Scientist: The target is L-aspartate 1-decarboxylase from Mucilaginibacter sp. OK283.

Target sequence: MLIVLKSEIQHILVTAVDPSGEDFLQLDEAILVAAKILENEKVLICSQANGARIETYVRKATSGDGTCCISGPATKLMTKGDRIGIMTFAQWGTNDSRSGYPVIINAGKGIR

Starting minibinder: GRVASVEVLSEQTYELRDPASGRTATATIRLERLRDEDGREEGAQELVIPFHSEDGVLLSSFYEQAADLAAEAVERQEALEAQQ

Folding the sequences together gives this model.
């Protein structure tokens, strides 16, 4: 069994932060579907601004506005307007199908 | 990271439009097969979706459209491989 990259969202904009909230990352449902990330899935988020790496888990946002909201302790290291990476991982057997994986989405700069 | 080669299985660029705002973005739906130095697959059919948007903010309608296009691309590739 290997632990390998399942999905990665590169350079996504943090649209909001909630320092008083519980520990999670809230992502627009459309983003979750496109990246094949499930609600309550563990993710690694990485700051482009300061290199911080924080594990958290995902909650769904239904607003439809591209929400990427960091809640709880991670807000001490990441803030609104930051570009972050979001990664999730899976355990694959050597015989498991990986068709359509990893999913890599670049949501950032260099796209014009 | 022992990737030795990348094979592009399919690649198509789409212009996307958000009907509510009129904003546009592009998405390139690319399927890649990665192999290491020994010829072993590192990823079976990597799905890569680079977006481009005017302000760098991607609206949920763009993700929705890209997800549909990506699913179609994977399905087409799987059908082609089943014929082999």
């Amino acid at each position: 069994m290997l632990i390998v990259l399942k999905s990665e969202i590169q350079h996504i904009l943090v649209t909001a932060v909630d320092p008083s909230g519980e520990d999670f990352l809230q992502l627009d449902e459309a983003i979750l579907v496109a990246a094949k990330i499930l609600e309550n899935e563990k993710v690694l988020i990485c700051s482009q601004a300061n290199g911080a790496r924080i594990e958290t888990y995902v909650r769904k946002a239904t607003s439809g506005d591209g929400t990427c909201c960091i809640s709880g302790p991670a807000t001490k290291l990441m803030t609104k307007g930051d570009r972050i990476g979001i990664m999730t991982f899976a355990q694959w057997g050597t015989n498991d199908s990986r068709s359509g994986y990893p999913v890599i989405i670049n949501a950032g700069k260099g796209i014009r | 990271g022992r990737v030795a080669s990348v094979e592009v299985l399919s690649e198509q660029t789409y212009e996307l439009r958000d009907p509510a705002s009129g904003r546009t973005a592009t998405a390139t739906i690319r399927l890649e097969r990665l192999r290491d130095e020994d010829g072993r697959e590192e990823g079976a059919q990597e799905l890569v979706i680079p977006f481009h948007s005017e302000d760098g903010v991607l609206l949920s309608s763009f993700y929705e459209q890209a997800a549909d296009l990506a699913a179609e691309a994977v399905e087409r590739q799987e059908a082609l491989e089943a014929q082999q």

All structures and binding effects discussed here are computed predictions, with no laboratory measurement behind them.

The first step makes two swaps in the binder, Q45F and S53A. What happens?

Colleague: Both sit in loops, where Q45 grazes target G100 and Y101 and S53 has no lasting contact. Predicted affinity falls sharply. No reliable binding arrangement emerges, and either swap could be responsible.

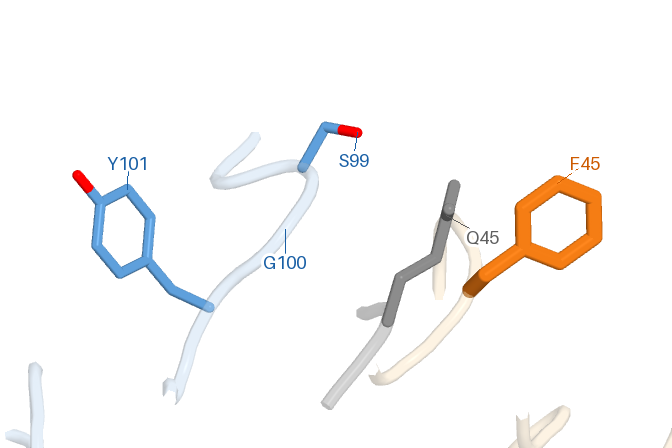
Binder Q45F by target S99, G100 and Y101, with the old side chain gray, the new one orange and target residues blue. The close-ups each come from a single predicted structure, whose polar contacts are dashed; the description keeps to bonds found in a majority of the models.

Scientist: What about H52R?

Colleague: H52, on the binder's third strand, brushes target R112. The variant is a poorer predicted binder than the start, and its placement is uncertain. Repulsion between the two arginines is possible, but unproven.

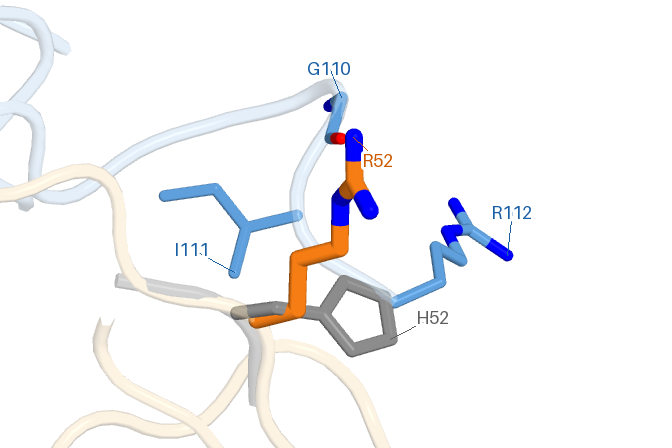
Binder H52R, overlaid on the earlier pose, by target G110, I111 and R112.

Scientist: And L58V with Y63I?

Colleague: Binder loop residue L58 rests on target A107, while Y63, in the binder's first helix, covers target A30, I31 and A34. The pair badly underperforms in silico, with no dependable pose. Both replacements remain hydrophobic but are shorter, so either might fail to reach its partners.

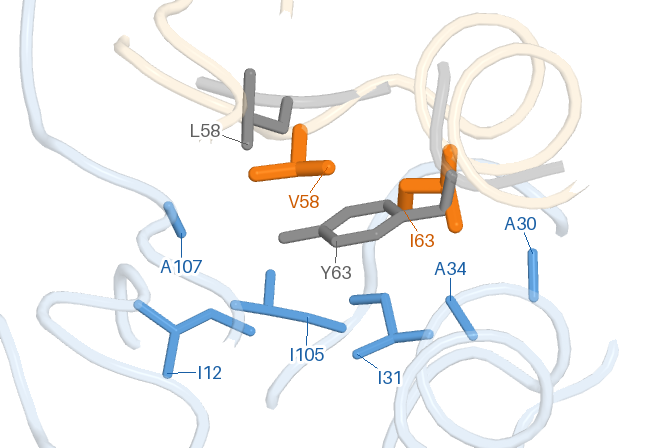
Binder Y63I and L58V by target A30, I31, A34 and A107.

Scientist: Suppose Q45F and H52R go in together?

Colleague: They replace the light contacts with target G100, Y101 and R112. Predicted affinity rises greatly, making this the best design so far, and both swaps carry forward. Binder F45 lies against target S99 and G100, with backbone hydrogen bonds to G100 and Y101, while binder R52 has no steady partner. Binder L47 and V48 gain packing against target G100 and I104 respectively, and binder S60 gains a backbone bond to target G64. The strand seems better seated, though the contacts don't explain why this pairing succeeds when each swap previously appeared in a poorer design.

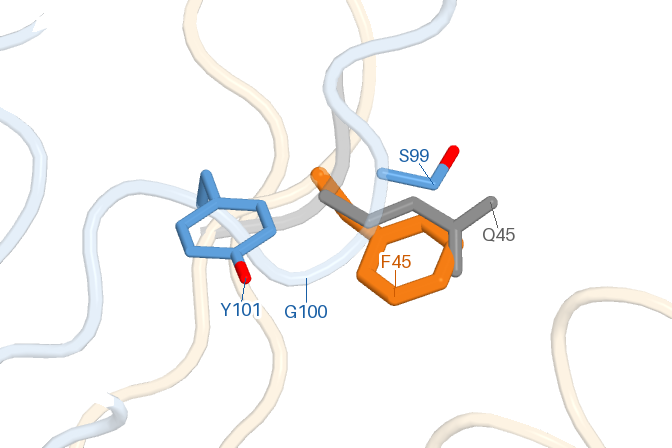
Binder Q45F beside target S99, G100 and Y101.

Scientist: From there, what do P50M and L58F do?

Colleague: Binder P50, in the third strand, just reaches target N106, and binder L58 meets target A107. These swaps are expected to hurt considerably. The complex becomes uncertain; phenylalanine may crowd its site, but methionine could also be responsible.

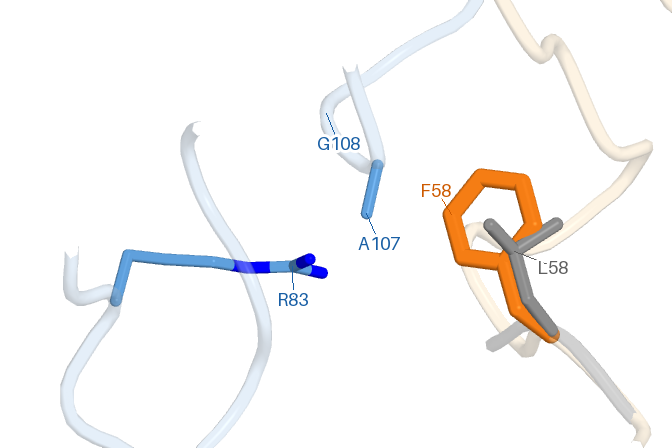
Binder L58F by target R83, A107 and G108.

Scientist: How does S53A fare alone?

Colleague: That loop serine has no stable contact with the target, yet predicted affinity falls steeply. Alanine makes none either, so the contacts offer no explanation. Perhaps the hydroxyl supports the binder's own loop, which could also account for the first step.

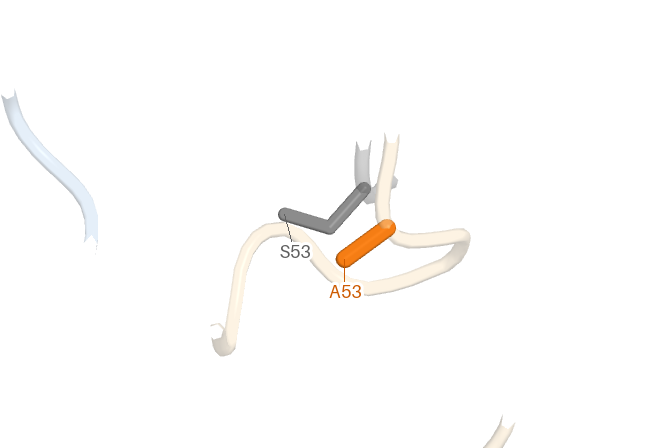
Binder S53A, with the old binder overlaid on the new pose and no target residue close enough to draw.

Scientist: And V48A?

Colleague: V48, in the binder's third strand, leans on target I104. The variant is a much poorer predicted binder and cannot be placed reliably. Alanine probably offers too little hydrophobic surface to cover the isoleucine.

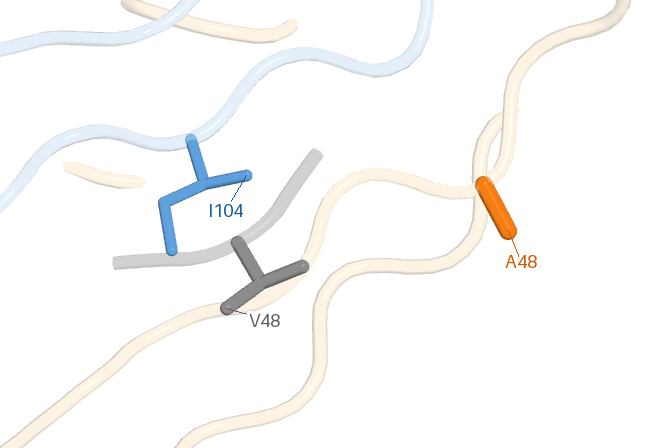
Binder V48A, overlaid on the earlier pose, by target I104.

Scientist: What about S60Y with Y63R, in the first helix?

Colleague: Binder S60 hydrogen-bonds to target D28 and the backbone of G64, D65 and G66, while binder Y63 covers target A30, I31 and A34. Predicted affinity drops heavily, leaving no clear pose. Tyrosine may overfill the serine's polar niche, and arginine brings charge to a nonpolar patch.

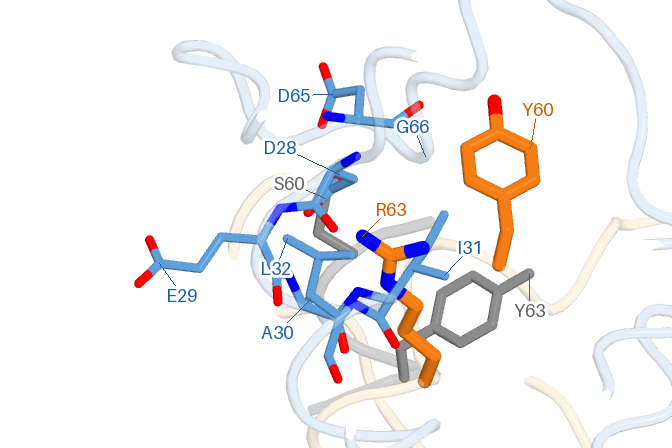
Binder S60Y and Y63R, overlaid on the earlier pose, by target D28, A30, I31, D65 and G66.

Scientist: What if the only swap is Y63F?

Colleague: That keeps the ring facing target A30, I31 and A34 and removes just the hydroxyl. It underperforms severely in silico, with uncertain docking. The hydroxyl apparently matters, although the packing contacts don't reveal why.

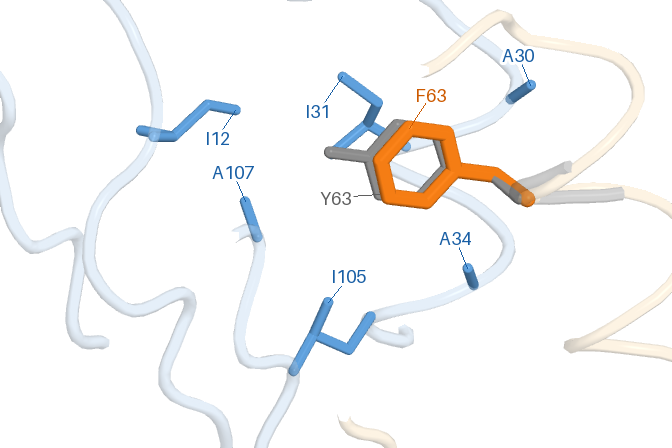
Binder Y63F by target I12, A30, I31, A34 and I105.

Scientist: How about D55K and G56D?

Colleague: In this binder loop, D55 skims target G110, and the G56 backbone hydrogen-bonds to target R83. The step is expected to hurt greatly. No trustworthy complex forms. The loop may need glycine's backbone freedom, or the new lysine may be unwelcome near the target's positive side chains.

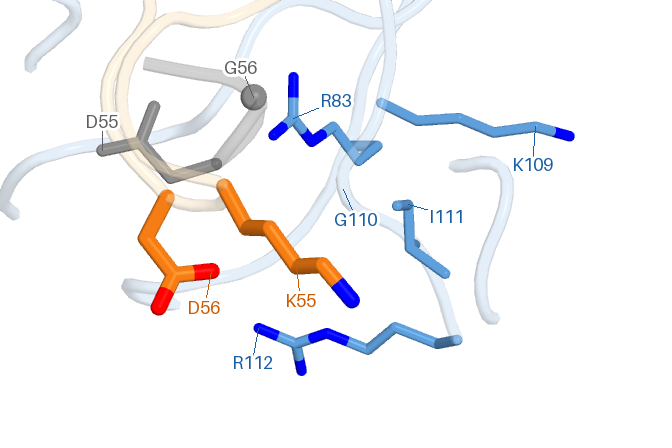
Binder G56D and D55K, overlaid on the earlier pose, by target R83, K109, G110 and R112.

Scientist: And A67L?

Colleague: A67, on the binder's first helix, sits against target A34. Predicted affinity falls a long way, and the pose is unresolved. Leucine is plausibly too bulky where the two helices approach closely.

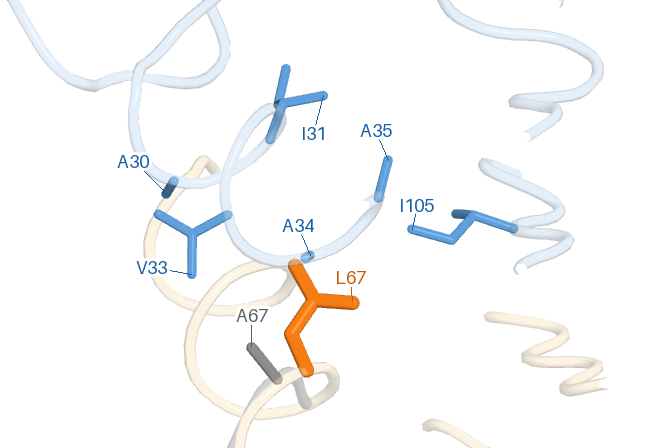
Binder A67L, overlaid on the earlier pose, by target A30, V33 and A34.

Scientist: What does P50T do?

Colleague: The proline makes only glancing contact with target N106. This variant is a better predicted binder and becomes the best design so far. Binder T50 now packs against that asparagine, and threonine probably suits a strand better than proline does. Elsewhere, binder S60 trades its contacts with target G64 for new hydrogen bonds to D65. Binder D18 also comes near the like-charged target D65, a possible cost.

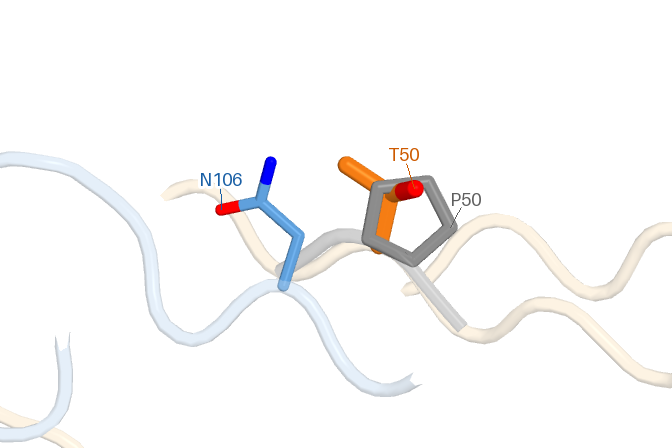
Binder P50T beside target N106.

Scientist: With T50 kept, what about F45S and S60L?

Colleague: Binder F45 lies along target S99 to Y101, and binder S60 bonds to target D28, D65 and G66. The pair strongly underperforms in silico and has no settled placement. Leucine cannot supply serine's side-chain hydrogen bonds, and losing the phenyl ring may cost packing too.

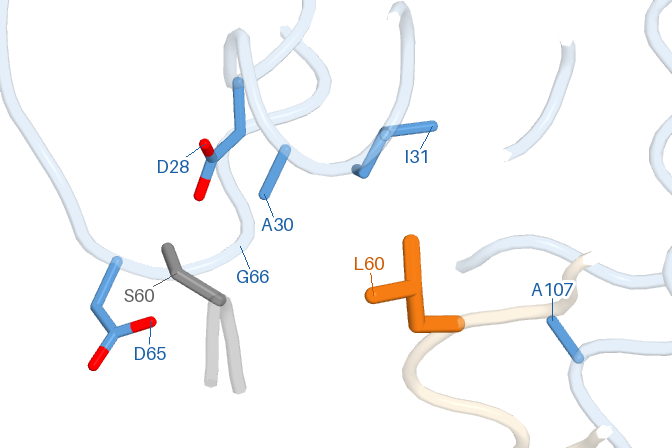
Binder S60L, overlaid on the earlier pose, by target D28, D65 and G66.

Scientist: And F51Y with L59Q?

Colleague: Binder strand residue F51 contacts target I105 and pairs with the N106 backbone; binder loop residue L59 rests on target D65. Predicted affinity falls markedly. Y51 keeps the phenylalanine's contacts, but Q59 loses its hold, and binder S60 loses hydrogen bonds to target D65. That suggests a disturbed loop, without clearing the tyrosine.

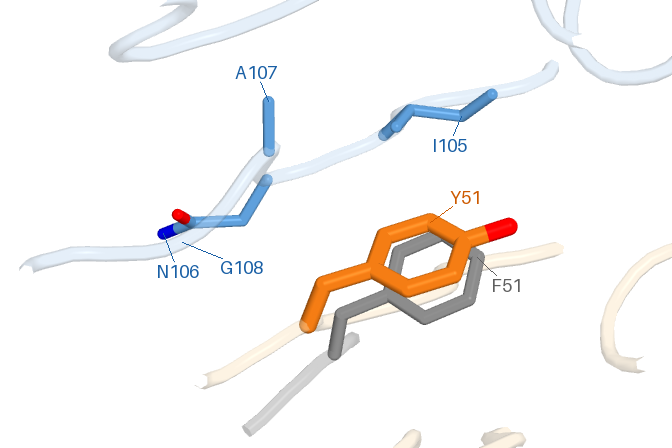
Binder F51Y by target I105, N106, A107 and G108.

Scientist: What comes of L47T and V48Y?

Colleague: Binder L47 touches target G100 and V103 and pairs with the backbone of P102 and I104, while binder V48 meets target I104. Predicted affinity is essentially unchanged, so neither swap is kept. T47 preserves those contacts and adds hydrogen bonds to target G100, and Y48 still covers target I104. This stretch seems to tolerate change if pairing and packing survive, though the swaps could offset each other.

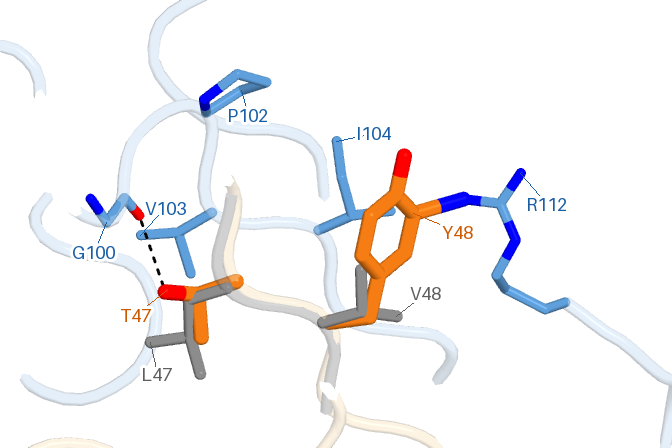
Binder L47T and V48Y by target G100, P102, V103 and I104.

Scientist: Suppose the step is T50P with S60P?

Colleague: Binder T50 contacts target N106, and binder S60 bonds to target D28, D65 and G66. The result is a far poorer predicted binder, without a credible pose. It reverses a favorable swap, and proline at 60 lacks both the hydroxyl and the backbone NH, probably disrupting that polar network.

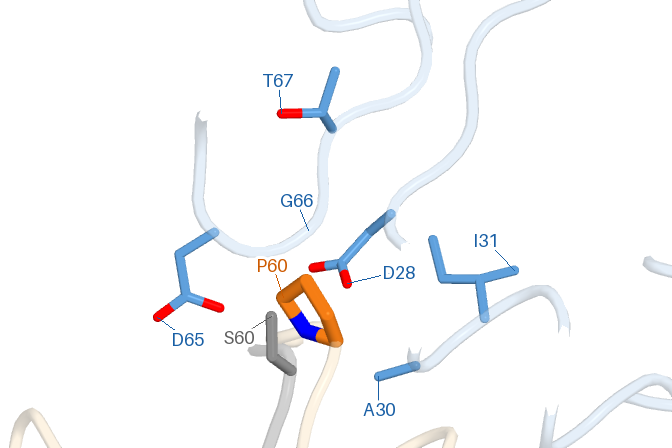
Binder S60P, overlaid on the earlier pose, by target D28, D65 and G66.

Scientist: How do E46I and F51H fare?

Colleague: On the binder's third strand, E46 lies against target P102 and F51 against target I105. Together the swaps are expected to hurt substantially. The binding arrangement is unclear. Histidine may be too polar for the target isoleucine, but its effect can't be separated from that of E46I.

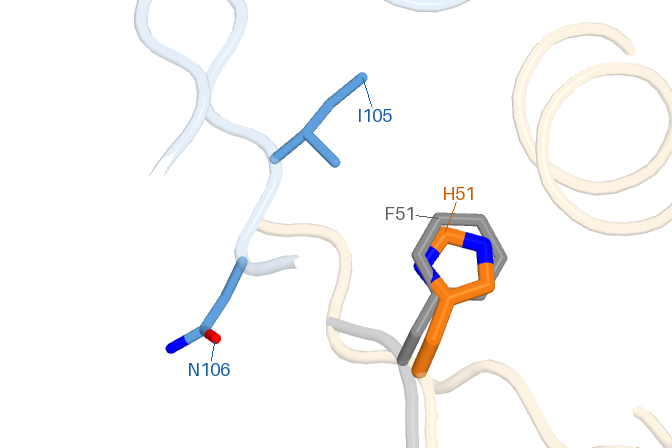
Binder F51H, overlaid on the earlier pose, by target I105 and N106.

Scientist: What about L59N and A67M?

Colleague: The old residues touch target D65 and A34 respectively. Predicted affinity falls sharply. Binder N59 still meets target D65, and binder M67 reaches target V33 as well as A34, but binder L47 loses its packing on target G100. The longer methionine may nudge the binder out of position, or asparagine may be a poor substitute for leucine.

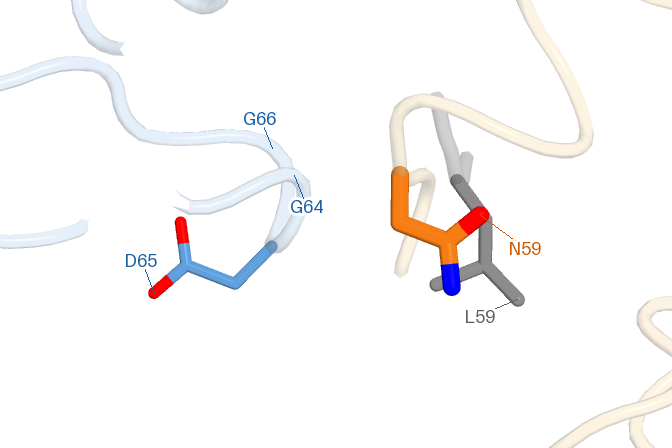
Binder L59N by target G64, D65 and G66.

Scientist: And V48K?

Colleague: This replaces the valine against target I104. It underperforms by a wide margin in silico, with no convincing pose. Considering alanine and tyrosine too, the site appears to favor a sizeable, uncharged side chain.

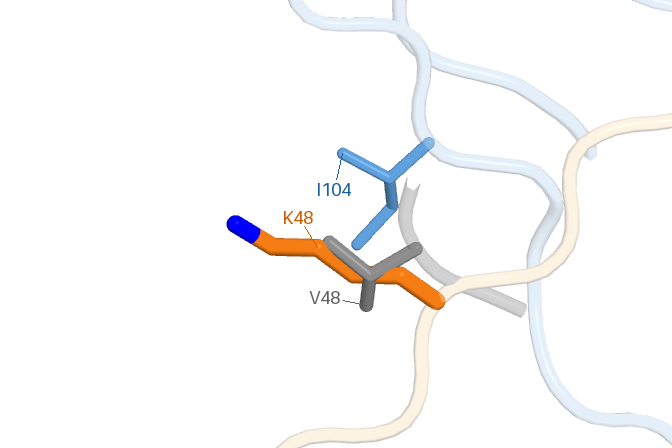
Binder V48K beside target I104.

Scientist: Which design is best overall?

Colleague: The one carrying Q45F, P50T and H52R. It is a far better predicted binder than the start, with a confidently modelled interface.

Final sequence: GRVASVEVLSEQTYELRDPASGRTATATIRLERLRDEDGREEGAFELVITFRSEDGVLLSSFYEQAADLAAEAVERQEALEAQQ

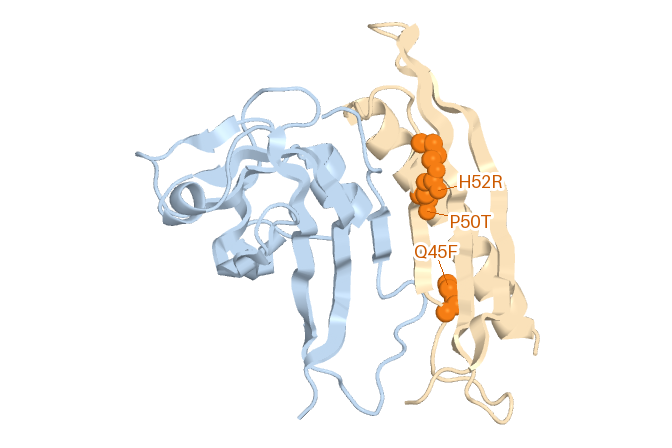
The whole final complex, with the target pale blue, the binder pale orange and side chains that differ from the start as orange spheres.

Scientist: So what does this target want from a binder?

Colleague: The predictions favor a binder strand and adjoining loop whose backbone pairs with target G100 to N106 through positions 45, 47, 49 and 51. Along it, they favor phenylalanine at 45 together with arginine at 52, uncharged bulk at 48 against target I104, threonine over proline at 50, and keeping phenylalanine at 51 against target I105.

On the binder's helix, they favor a small hydrogen-bonding serine at 60 for target D28, D65 and G66, tyrosine at 63 over target A30, I31 and A34, and a compact alanine at 67. Binder loop residues S53, G56, L58 and L59 seem best retained, although only S53 is changed alone.

The clearest things to avoid, by these predictions, are alanine or lysine at 48, extra bulk at 67, and removing the hydroxyl at 53 or 63.